# Fitting a minibinder to cytochrome-b5 reductase

This site on cytochrome-b5 reductase from Pentapetalae poses a problem of mixed chemistry. Its strands and loops place aliphatic side chains among lysines, tyrosines and threonines, so a binder has to cover the greasy patches without burying polar groups that have no partner.

Target sequence: NVPNTPCVFLGCLDPEKFKDFKLVKRTQLSHNVAKFKFALPTPTSVLGLPIGQHISCRGKDSLNEDVVKPYTPTTLDSDVGYFELVIKMYPQGRMSQHFQVMCEGDYLAVKGPK

Starting binder, 69 residues: SEEEEEEESEVEKEIKEILIRVLKRIFKRNPYLRKKYGLDSDDDEEIDIFLRNMSIEILLDILNQIYID

Modelled complex:
Amino acid sequence: NVPNTPCVFLGCLDPEKFKDFKLVKRTQLSHNVAKFKFALPTPTSVLGLPIGQHISCRGKDSLNEDVVKPYTPTTLDSDVGYFELVIKMYPQGRMSQHFQVMCEGDYLAVKGPK
Amino acid sequence: SEEEEEEESEVEKEIKEILIRVLKRIFKRNPYLRKKYGLDSDDDEEIDIFLRNMSIEILLDILNQIYID
């Protein structure tokens, strides 16, 4: 039996706590789909998300109430230093309301993997 | 312009490939989900072809529905 040595994970995520990641670029792909690029703490950091799993993102809806929704990044751990979300905006989606108003320099609270 | 459109097309292709990889892994593990979308088997190529026929927007809709369900 391998001793309880944790897998050496250079990942930035915490499955128990939300961490803030800075939005560094927003790219509109269509009228209702946009790509959001978030910086990791260092240029060599990895997010630490196994393919097929997801992250939980926390934001504020239009009533300034907390909302949490799962998302799957469109980047892999081989994309060091950042992660990206490609997000379809649903007109009445509460988390969509959060992303709609995010500007570069704003932070997104992220927890995972899950 | 043509250069920007070409660059966006390449970016869109990369995004779609990753979405297909993610969804294929989920579909292979979830027979109920496969049945929901009319797929009879966990055959990698069958699922791949099904997903490749969809736009990024529809692939995102599928992911969103999976997380709601």

All structures and effects on binding here were computed by a predictive model, and none was measured.

The starting design met the target through helix 1, helix 4 and the loop after it. In each round, a script made one or more swaps in the current lead, meaning the best binder so far, and only improvements were carried forward.

## Round 1: I15L/R21L/L60W

I15L/R21L/L60W was predicted to underperform the starting design by a wide margin. On helix 1, Ile15 had rested against target Val86 and Arg21 against target Ile51, while Leu60 on helix 4 covered target Val33, Val86 and Lys88. The variant could not be placed reliably. Tryptophan may have been too bulky, but the three swaps were not separated.

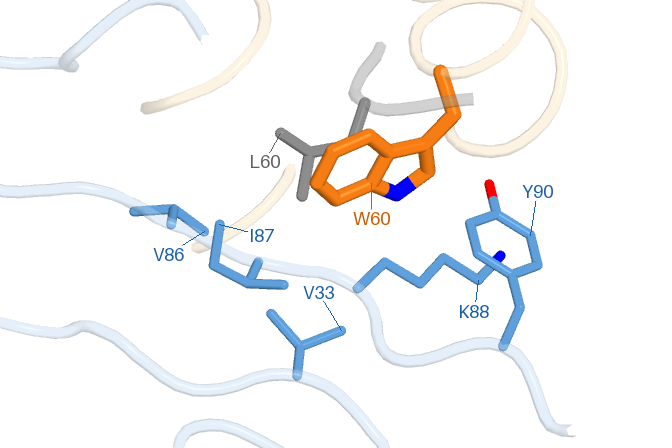
L60W, with the old side chain in gray, the new one in orange, and target Val33, Val86, Lys88 and Tyr90 in blue. Only one of the repeated predictions is pictured each time, with dashes for its possible hydrogen bonds; the text goes by what most predictions agree on, which may be fewer bonds.

## Round 2: D61G

Predicted binding under D61G was severely impaired. Asp61 on helix 4 had formed a salt bridge with target Lys88 and a hydrogen bond with target Tyr90. Glycine offers neither and also tends to loosen helices, so either effect could explain why no dependable complex emerged.

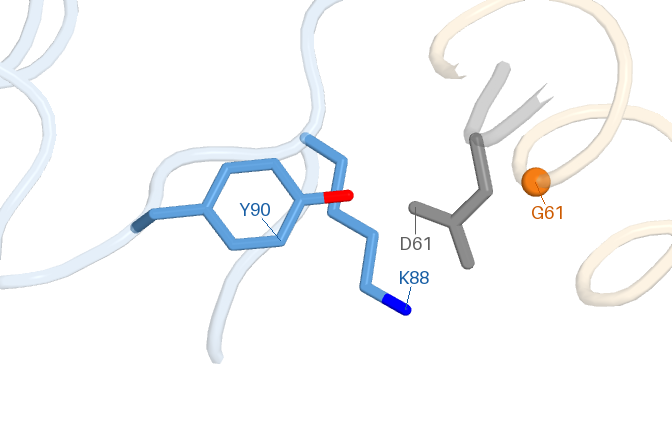
D61G beside target Lys88 and Tyr90.

## Round 3: L19T

The computed effect of L19T was strongly unfavorable for binding. Leu19 on helix 1 had leaned on target Thr74, and the variant's position on the target was uncertain. A shorter, more polar side chain probably could not supply the same hydrophobic packing.

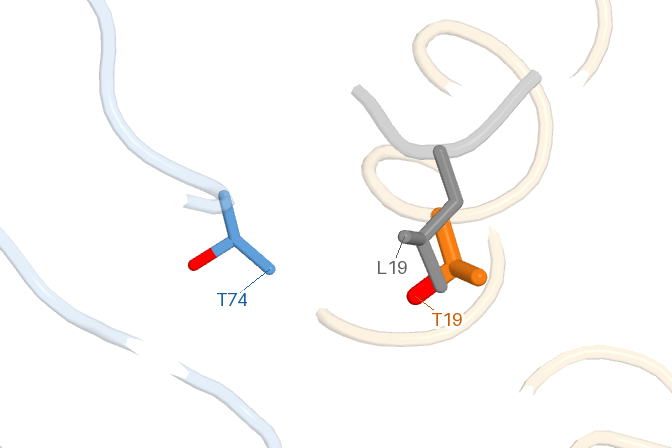
L19T next to target Thr74.

## Round 4: V22L

V22L was expected to make the binder inferior to the current lead. Val22 on helix 1 had sat against target Ile51 and Thr72, whereas the leucine variant found no convincing arrangement. This loop surface may be poorly suited to extra hydrocarbon bulk.

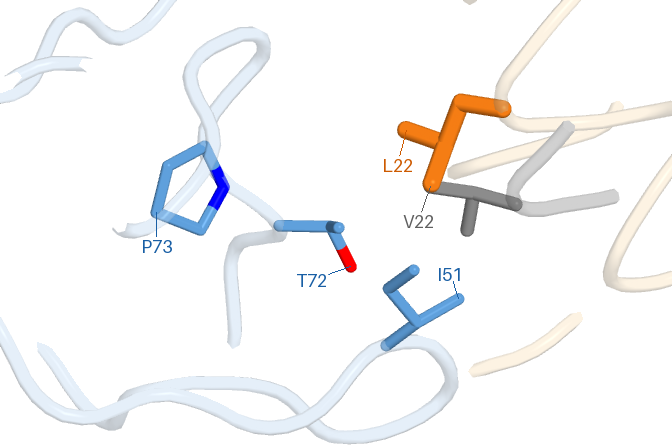
V22L near target Ile51, Thr72 and Pro73.

## Round 5: L60A/L63A

L60A/L63A fell far behind the current lead in predicted binding. On helix 4, Leu60 had covered target Val33, Val86 and Lys88, while Leu63 only grazed target Thr72. No reliable complex remained. Trimming both may have cost interface packing or support for the binder's own fold, and neither swap could be blamed alone.

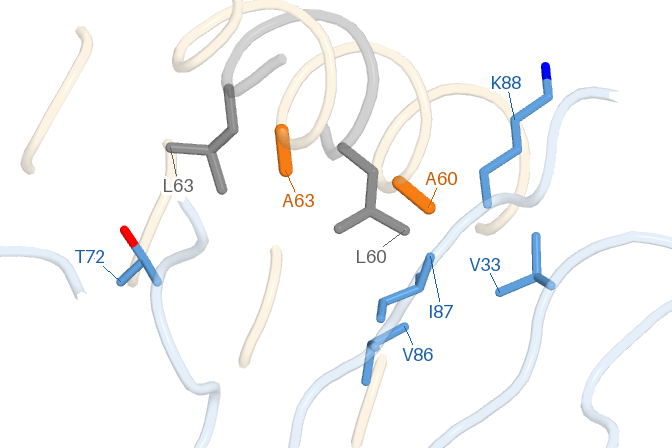
L60A/L63A with target Val33, Thr72, Val86 and Lys88.

## Round 6: I18A

Modelled binding improved with I18A, which was kept. Alanine maintained this helix 1 position's contact with target Thr74. Nearby, binder Arg21 gained contact with target Leu76, and binder Val22 lost its contact with target Ile51. The smaller, helix-friendly residue may have let the helix settle more comfortably against the loop.

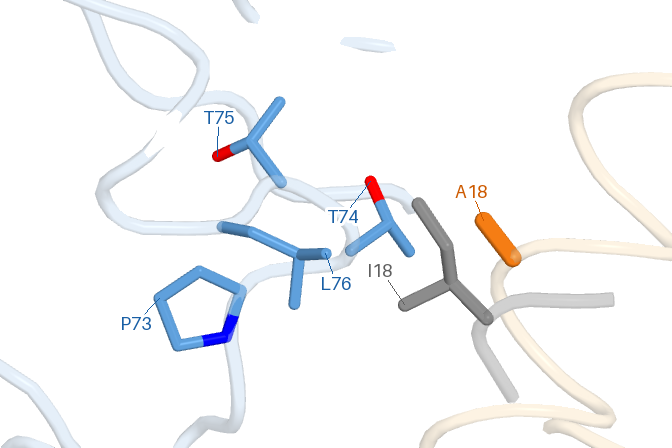
I18A against target Pro73, Thr74, Thr75 and Leu76.

## Round 7: I15T

I15T had a favorable predicted effect and joined the lead. Ile15 on helix 1 had by now been touching target Leu29, Lys35 and Val86, and threonine retained Leu29 and Val86. It keeps isoleucine's branched shape with less hydrocarbon, which plausibly suits a hydrophobic patch with a charged edge.

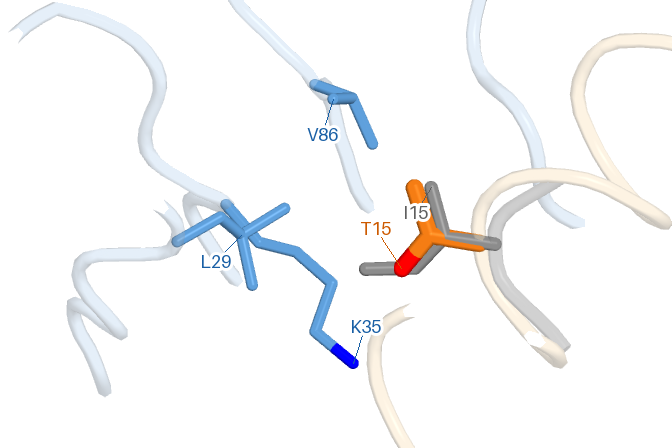
I15T among target Leu29, Lys35 and Val86.

## Round 8: I68S

I68S left the binder on par with the current lead in predicted binding and was not retained. Neither isoleucine nor serine at this position in the binder's terminal loop made a lasting contact with the target, consistent with the indifference to polarity.

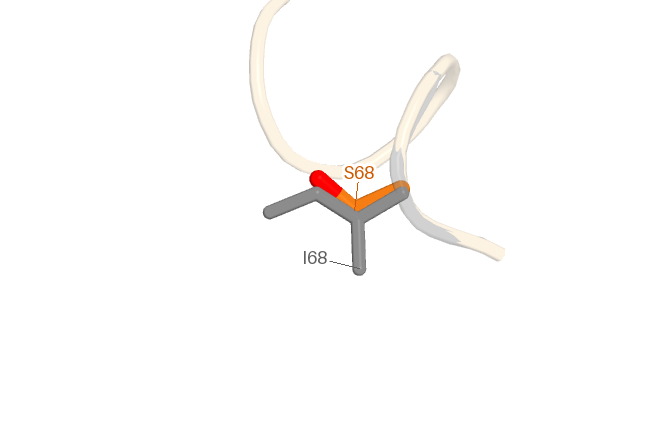
I68S, with no target residue close enough to be drawn.

## Round 9: V11E/V22Q/Q65N

V11E/V22Q/Q65N was computed to underperform the current lead badly. On helix 1, Val11 had only brushed target Leu29 and Lys35, whereas Glu11 met target Thr27 and formed a salt bridge with Lys35. Gln22 exchanged valine's contact with target Thr72 for packing against Thr74 and a hydrogen bond to the Pro73 backbone. Position 65 on helix 4 stayed unengaged.

Elsewhere, binder Arg25 gained target Leu76, but binder Arg21 lost target Ile51 and Leu76, and binder Ile26 lost target Gly52. Those losses may have outweighed the new polar contacts.

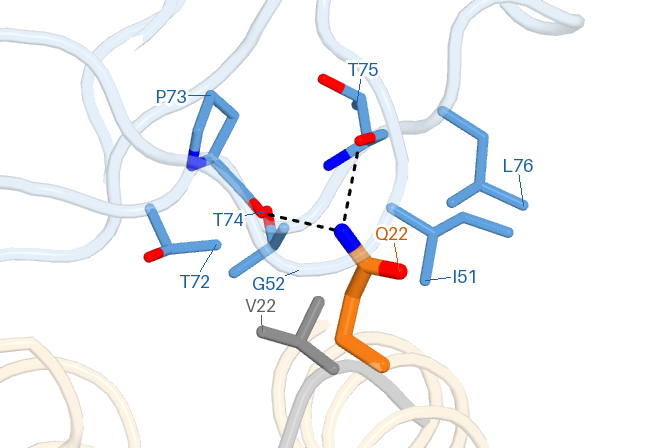
V22Q with target Ile51, Gly52 and Thr72 through Leu76.

## Round 10: R25N

Predicted binding was preserved under R25N, so the lead stood. Arg25 on helix 1 had lain against target Ile51 and Gly52, and asparagine kept only Ile51. Binder Arg21 and Ile26 also lost their contacts with that loop, suggesting that this edge could give up some packing cheaply and that those losses alone did not explain round 9.

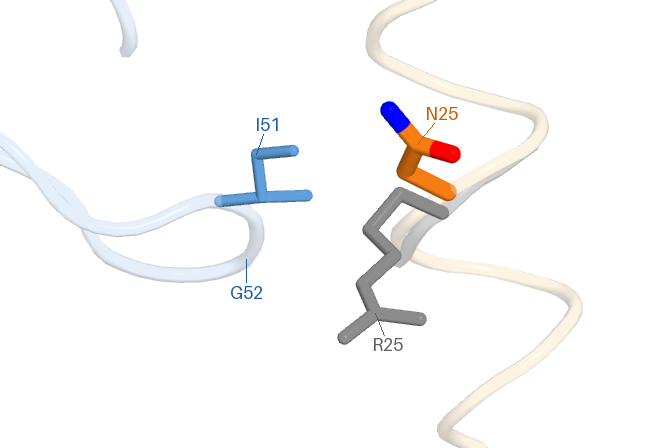
R25N beside target Ile51 and Gly52.

## Round 11: L60A/Q65N

L60A/Q65N was favorable for modelled binding, and both swaps were carried forward. Ala60 only skimmed target Val33, Val86 and Lys88, which leucine had covered, while Asn65 gave a previously idle position a hydrogen bond to target Tyr90.

The surrounding contacts shifted too. Binder Leu19 reached target Val86, binder Glu57 bonded to target Asn32, and binder Val22 moved from target Thr72 to Thr74. Binder Asn64 lost a hydrogen bond to target Lys69 and its packing against Tyr90. The helices may have reseated, though neither swap was isolated. Leucine at 60 was evidently dispensable here, which cast suspicion on L63A in round 5.

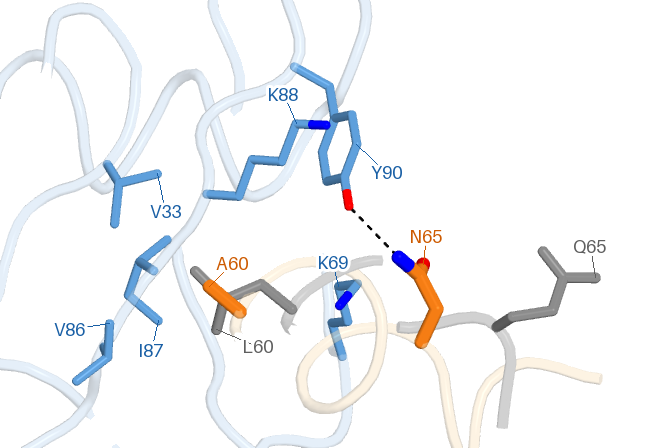
L60A/Q65N with target Val33, Lys69, Val86, Lys88 and Tyr90.

## Round 12: E57D

E57D was expected to leave the binder level with the current lead and was set aside. The shorter acid on helix 4 kept its packing and salt bridge with target Lys88 but lost target Asn32 and Val33, while binder Ala60 picked up Val33. The charge pair probably mattered more than reach.

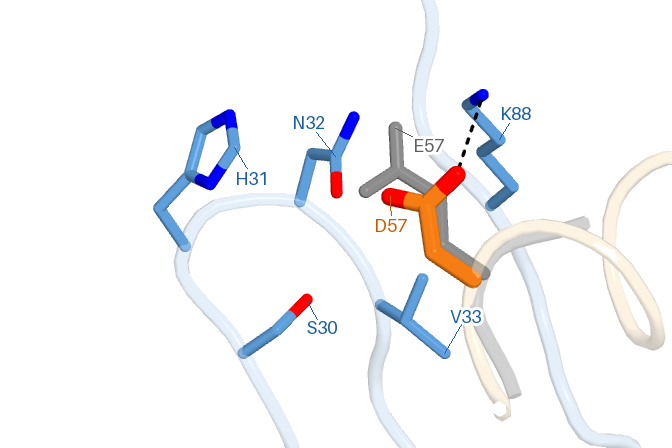
E57D near target Asn32, Val33 and Lys88.

## Round 13: N64K

N64K trailed the current lead by a large margin in the prediction. Asn64 on helix 4 had hydrogen-bonded to the backbone of target Val86 and Lys88, and through its own backbone to target Lys69. Lysine kept only the packing against target Tyr71, and binder Asn65 lost its bond to target Tyr90. A compact amide can both donate and accept hydrogen bonds, whereas lysine's side chain only donates and may also have been repelled by the target's lysines.

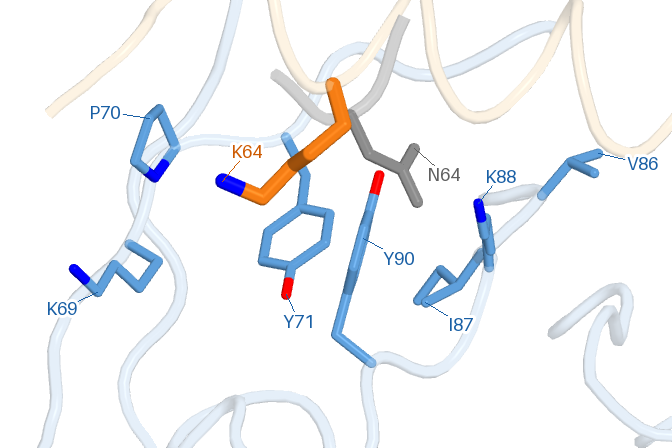
N64K among target Lys69, Tyr71, Val86, Lys88 and Tyr90.

## Round 14: Y67F

Computed binding held steady under Y67F, and the lead was unchanged. Removing the hydroxyl from this binder loop residue cost a hydrogen bond to the backbone of target Gly52, but the ring still lay against target His54 and Pro70. The ring therefore seemed to be the useful part.

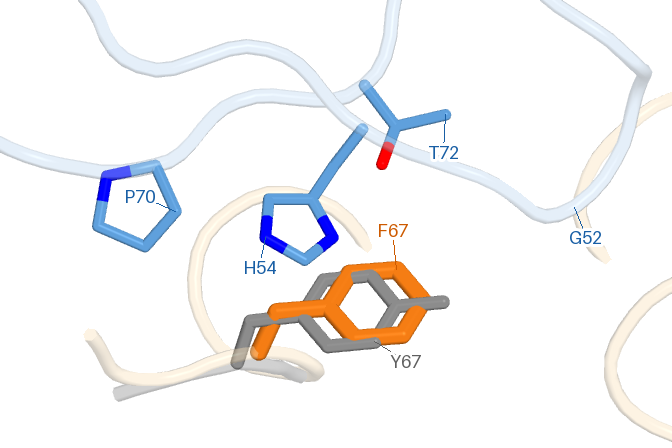
Y67F with target Gly52, His54, Pro70 and Thr72.

## Round 15: V22F

The predicted effect of V22F was strongly unfavorable. Valine had contacted target Ile51 and Thr74, while phenylalanine met Thr72 instead. Binder Leu19 and Arg21 both lost their hold on target Thr74. On helix 4, Glu57 switched its hydrogen bond from target Asn32 to Ser30, and Ile56 and Ala60 gained packing. The large ring may have levered helix 1 away from the loop.

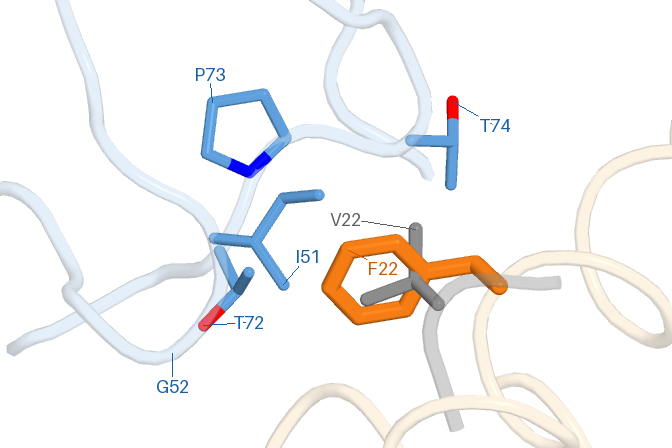
V22F beside target Ile51, Thr72, Pro73 and Thr74.

## Round 16: V22Q/R25V/Y67F

V22Q/R25V/Y67F made the binder superior to the current lead in predicted binding, and all three swaps were kept. Gln22 traded valine's contacts for packing against target Thr72 and hydrogen bonds to the backbone of target Gly52, Pro73 and Thr75. Val25 maintained contact with target Ile51, and Phe67 kept target His54 and Pro70 while giving up the Gly52 bond. Binder Asp61 lost its salt bridge to target Lys88.

A flexible amide satisfying exposed loop backbone is an attractive explanation. However, V22Q was never tested alone, and it had also been part of the poor combination in round 9.

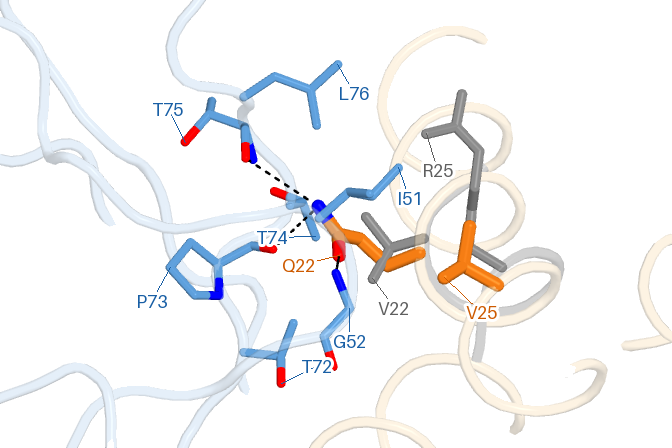
V22Q/R25V with target Ile51, Gly52 and Thr72 through Leu76.

## Round 17: I56L

I56L was predicted to match the current lead and was not adopted. Leucine on helix 4 turned glancing contacts with target Leu29 and Val33 into fuller packing, and binder Asp61 regained its salt bridge with target Lys88. The contacts did not explain the lack of improvement.

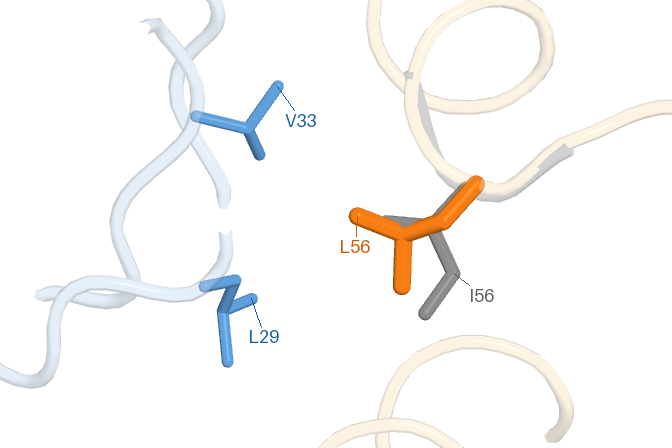
I56L against target Leu29 and Val33.

## Round 18: E57D

Modelled binding was preserved when E57D was tried on this newer lead, and the swap was again left out. Aspartate lost target Asn32 and Val33 but stayed paired with target Lys88, supporting the inference that either acid could serve.

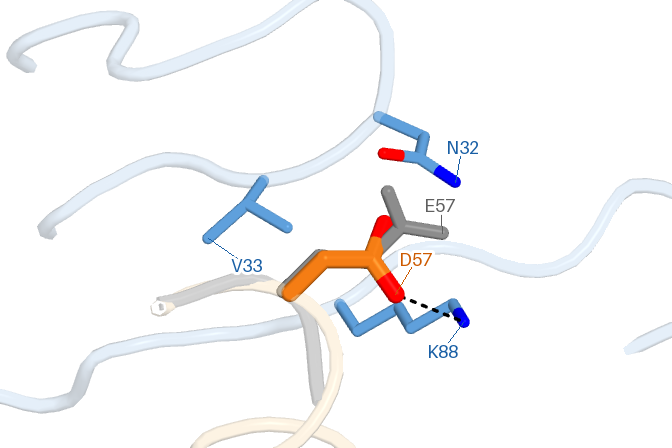
E57D with target Asn32, Val33 and Lys88.

## Round 19: E12Q

E12Q was neutral for predicted binding and was not kept. Glu12 on helix 1 had scarcely reached target Leu29, whereas glutamine hydrogen-bonded to its backbone. At the rim of an interface, such a bond may do little more than replace one with water.

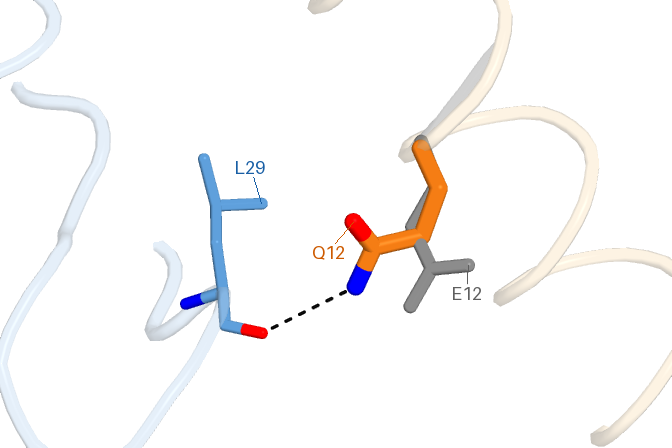
E12Q next to target Leu29.

## The final design

The best design came from round 16 and carried I15T/I18A/V22Q/R25V/L60A/Q65N/Y67F. Its predicted binding was far better than that of the start, and its interface was modelled with confidence.

Final sequence: SEEEEEEESEVEKETKEALIRQLKVIFKRNPYLRKKYGLDSDDDEEIDIFLRNMSIEILADILNNIFID

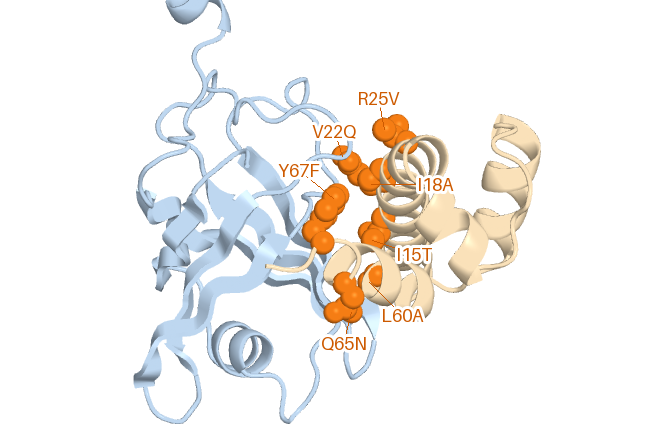
The whole final complex, with the target in pale blue, the binder in pale orange and the side chains that differ from the start as orange spheres.

## What this target wants from a binder

On helix 4, the predictions favor polar partners for the target's strands: either acid at 57 for target Lys88, Asp61 for target Lys88 and Tyr90, and Asn64 for the backbone of target Val86 and Lys88. They also favor Ala60 together with Asn65, with Leu63 left in place against target Thr72. In the following loop, an aromatic ring at 67 covers target His54 and Pro70 and needs no hydroxyl.

On helix 1, they favor Thr15 beside target Leu29 and Val86, and a small Ala18 and hydrophobic Leu19 over target Thr74. Gln22 reaches the target's loop backbone and was favored in the company of Val25 and Phe67.

The predictions argue against larger hydrophobic residues at binder position 22, threonine at 19, glycine at 61 and lysine at 64. Binder Trp60, Ala63 and Glu11 are also suspect, although each appeared only in a combination. Extra contacts from positions 12 and 56 brought no computed gain, so the better prospect is to preserve the central packing and give the target's exposed backbone well-placed amides.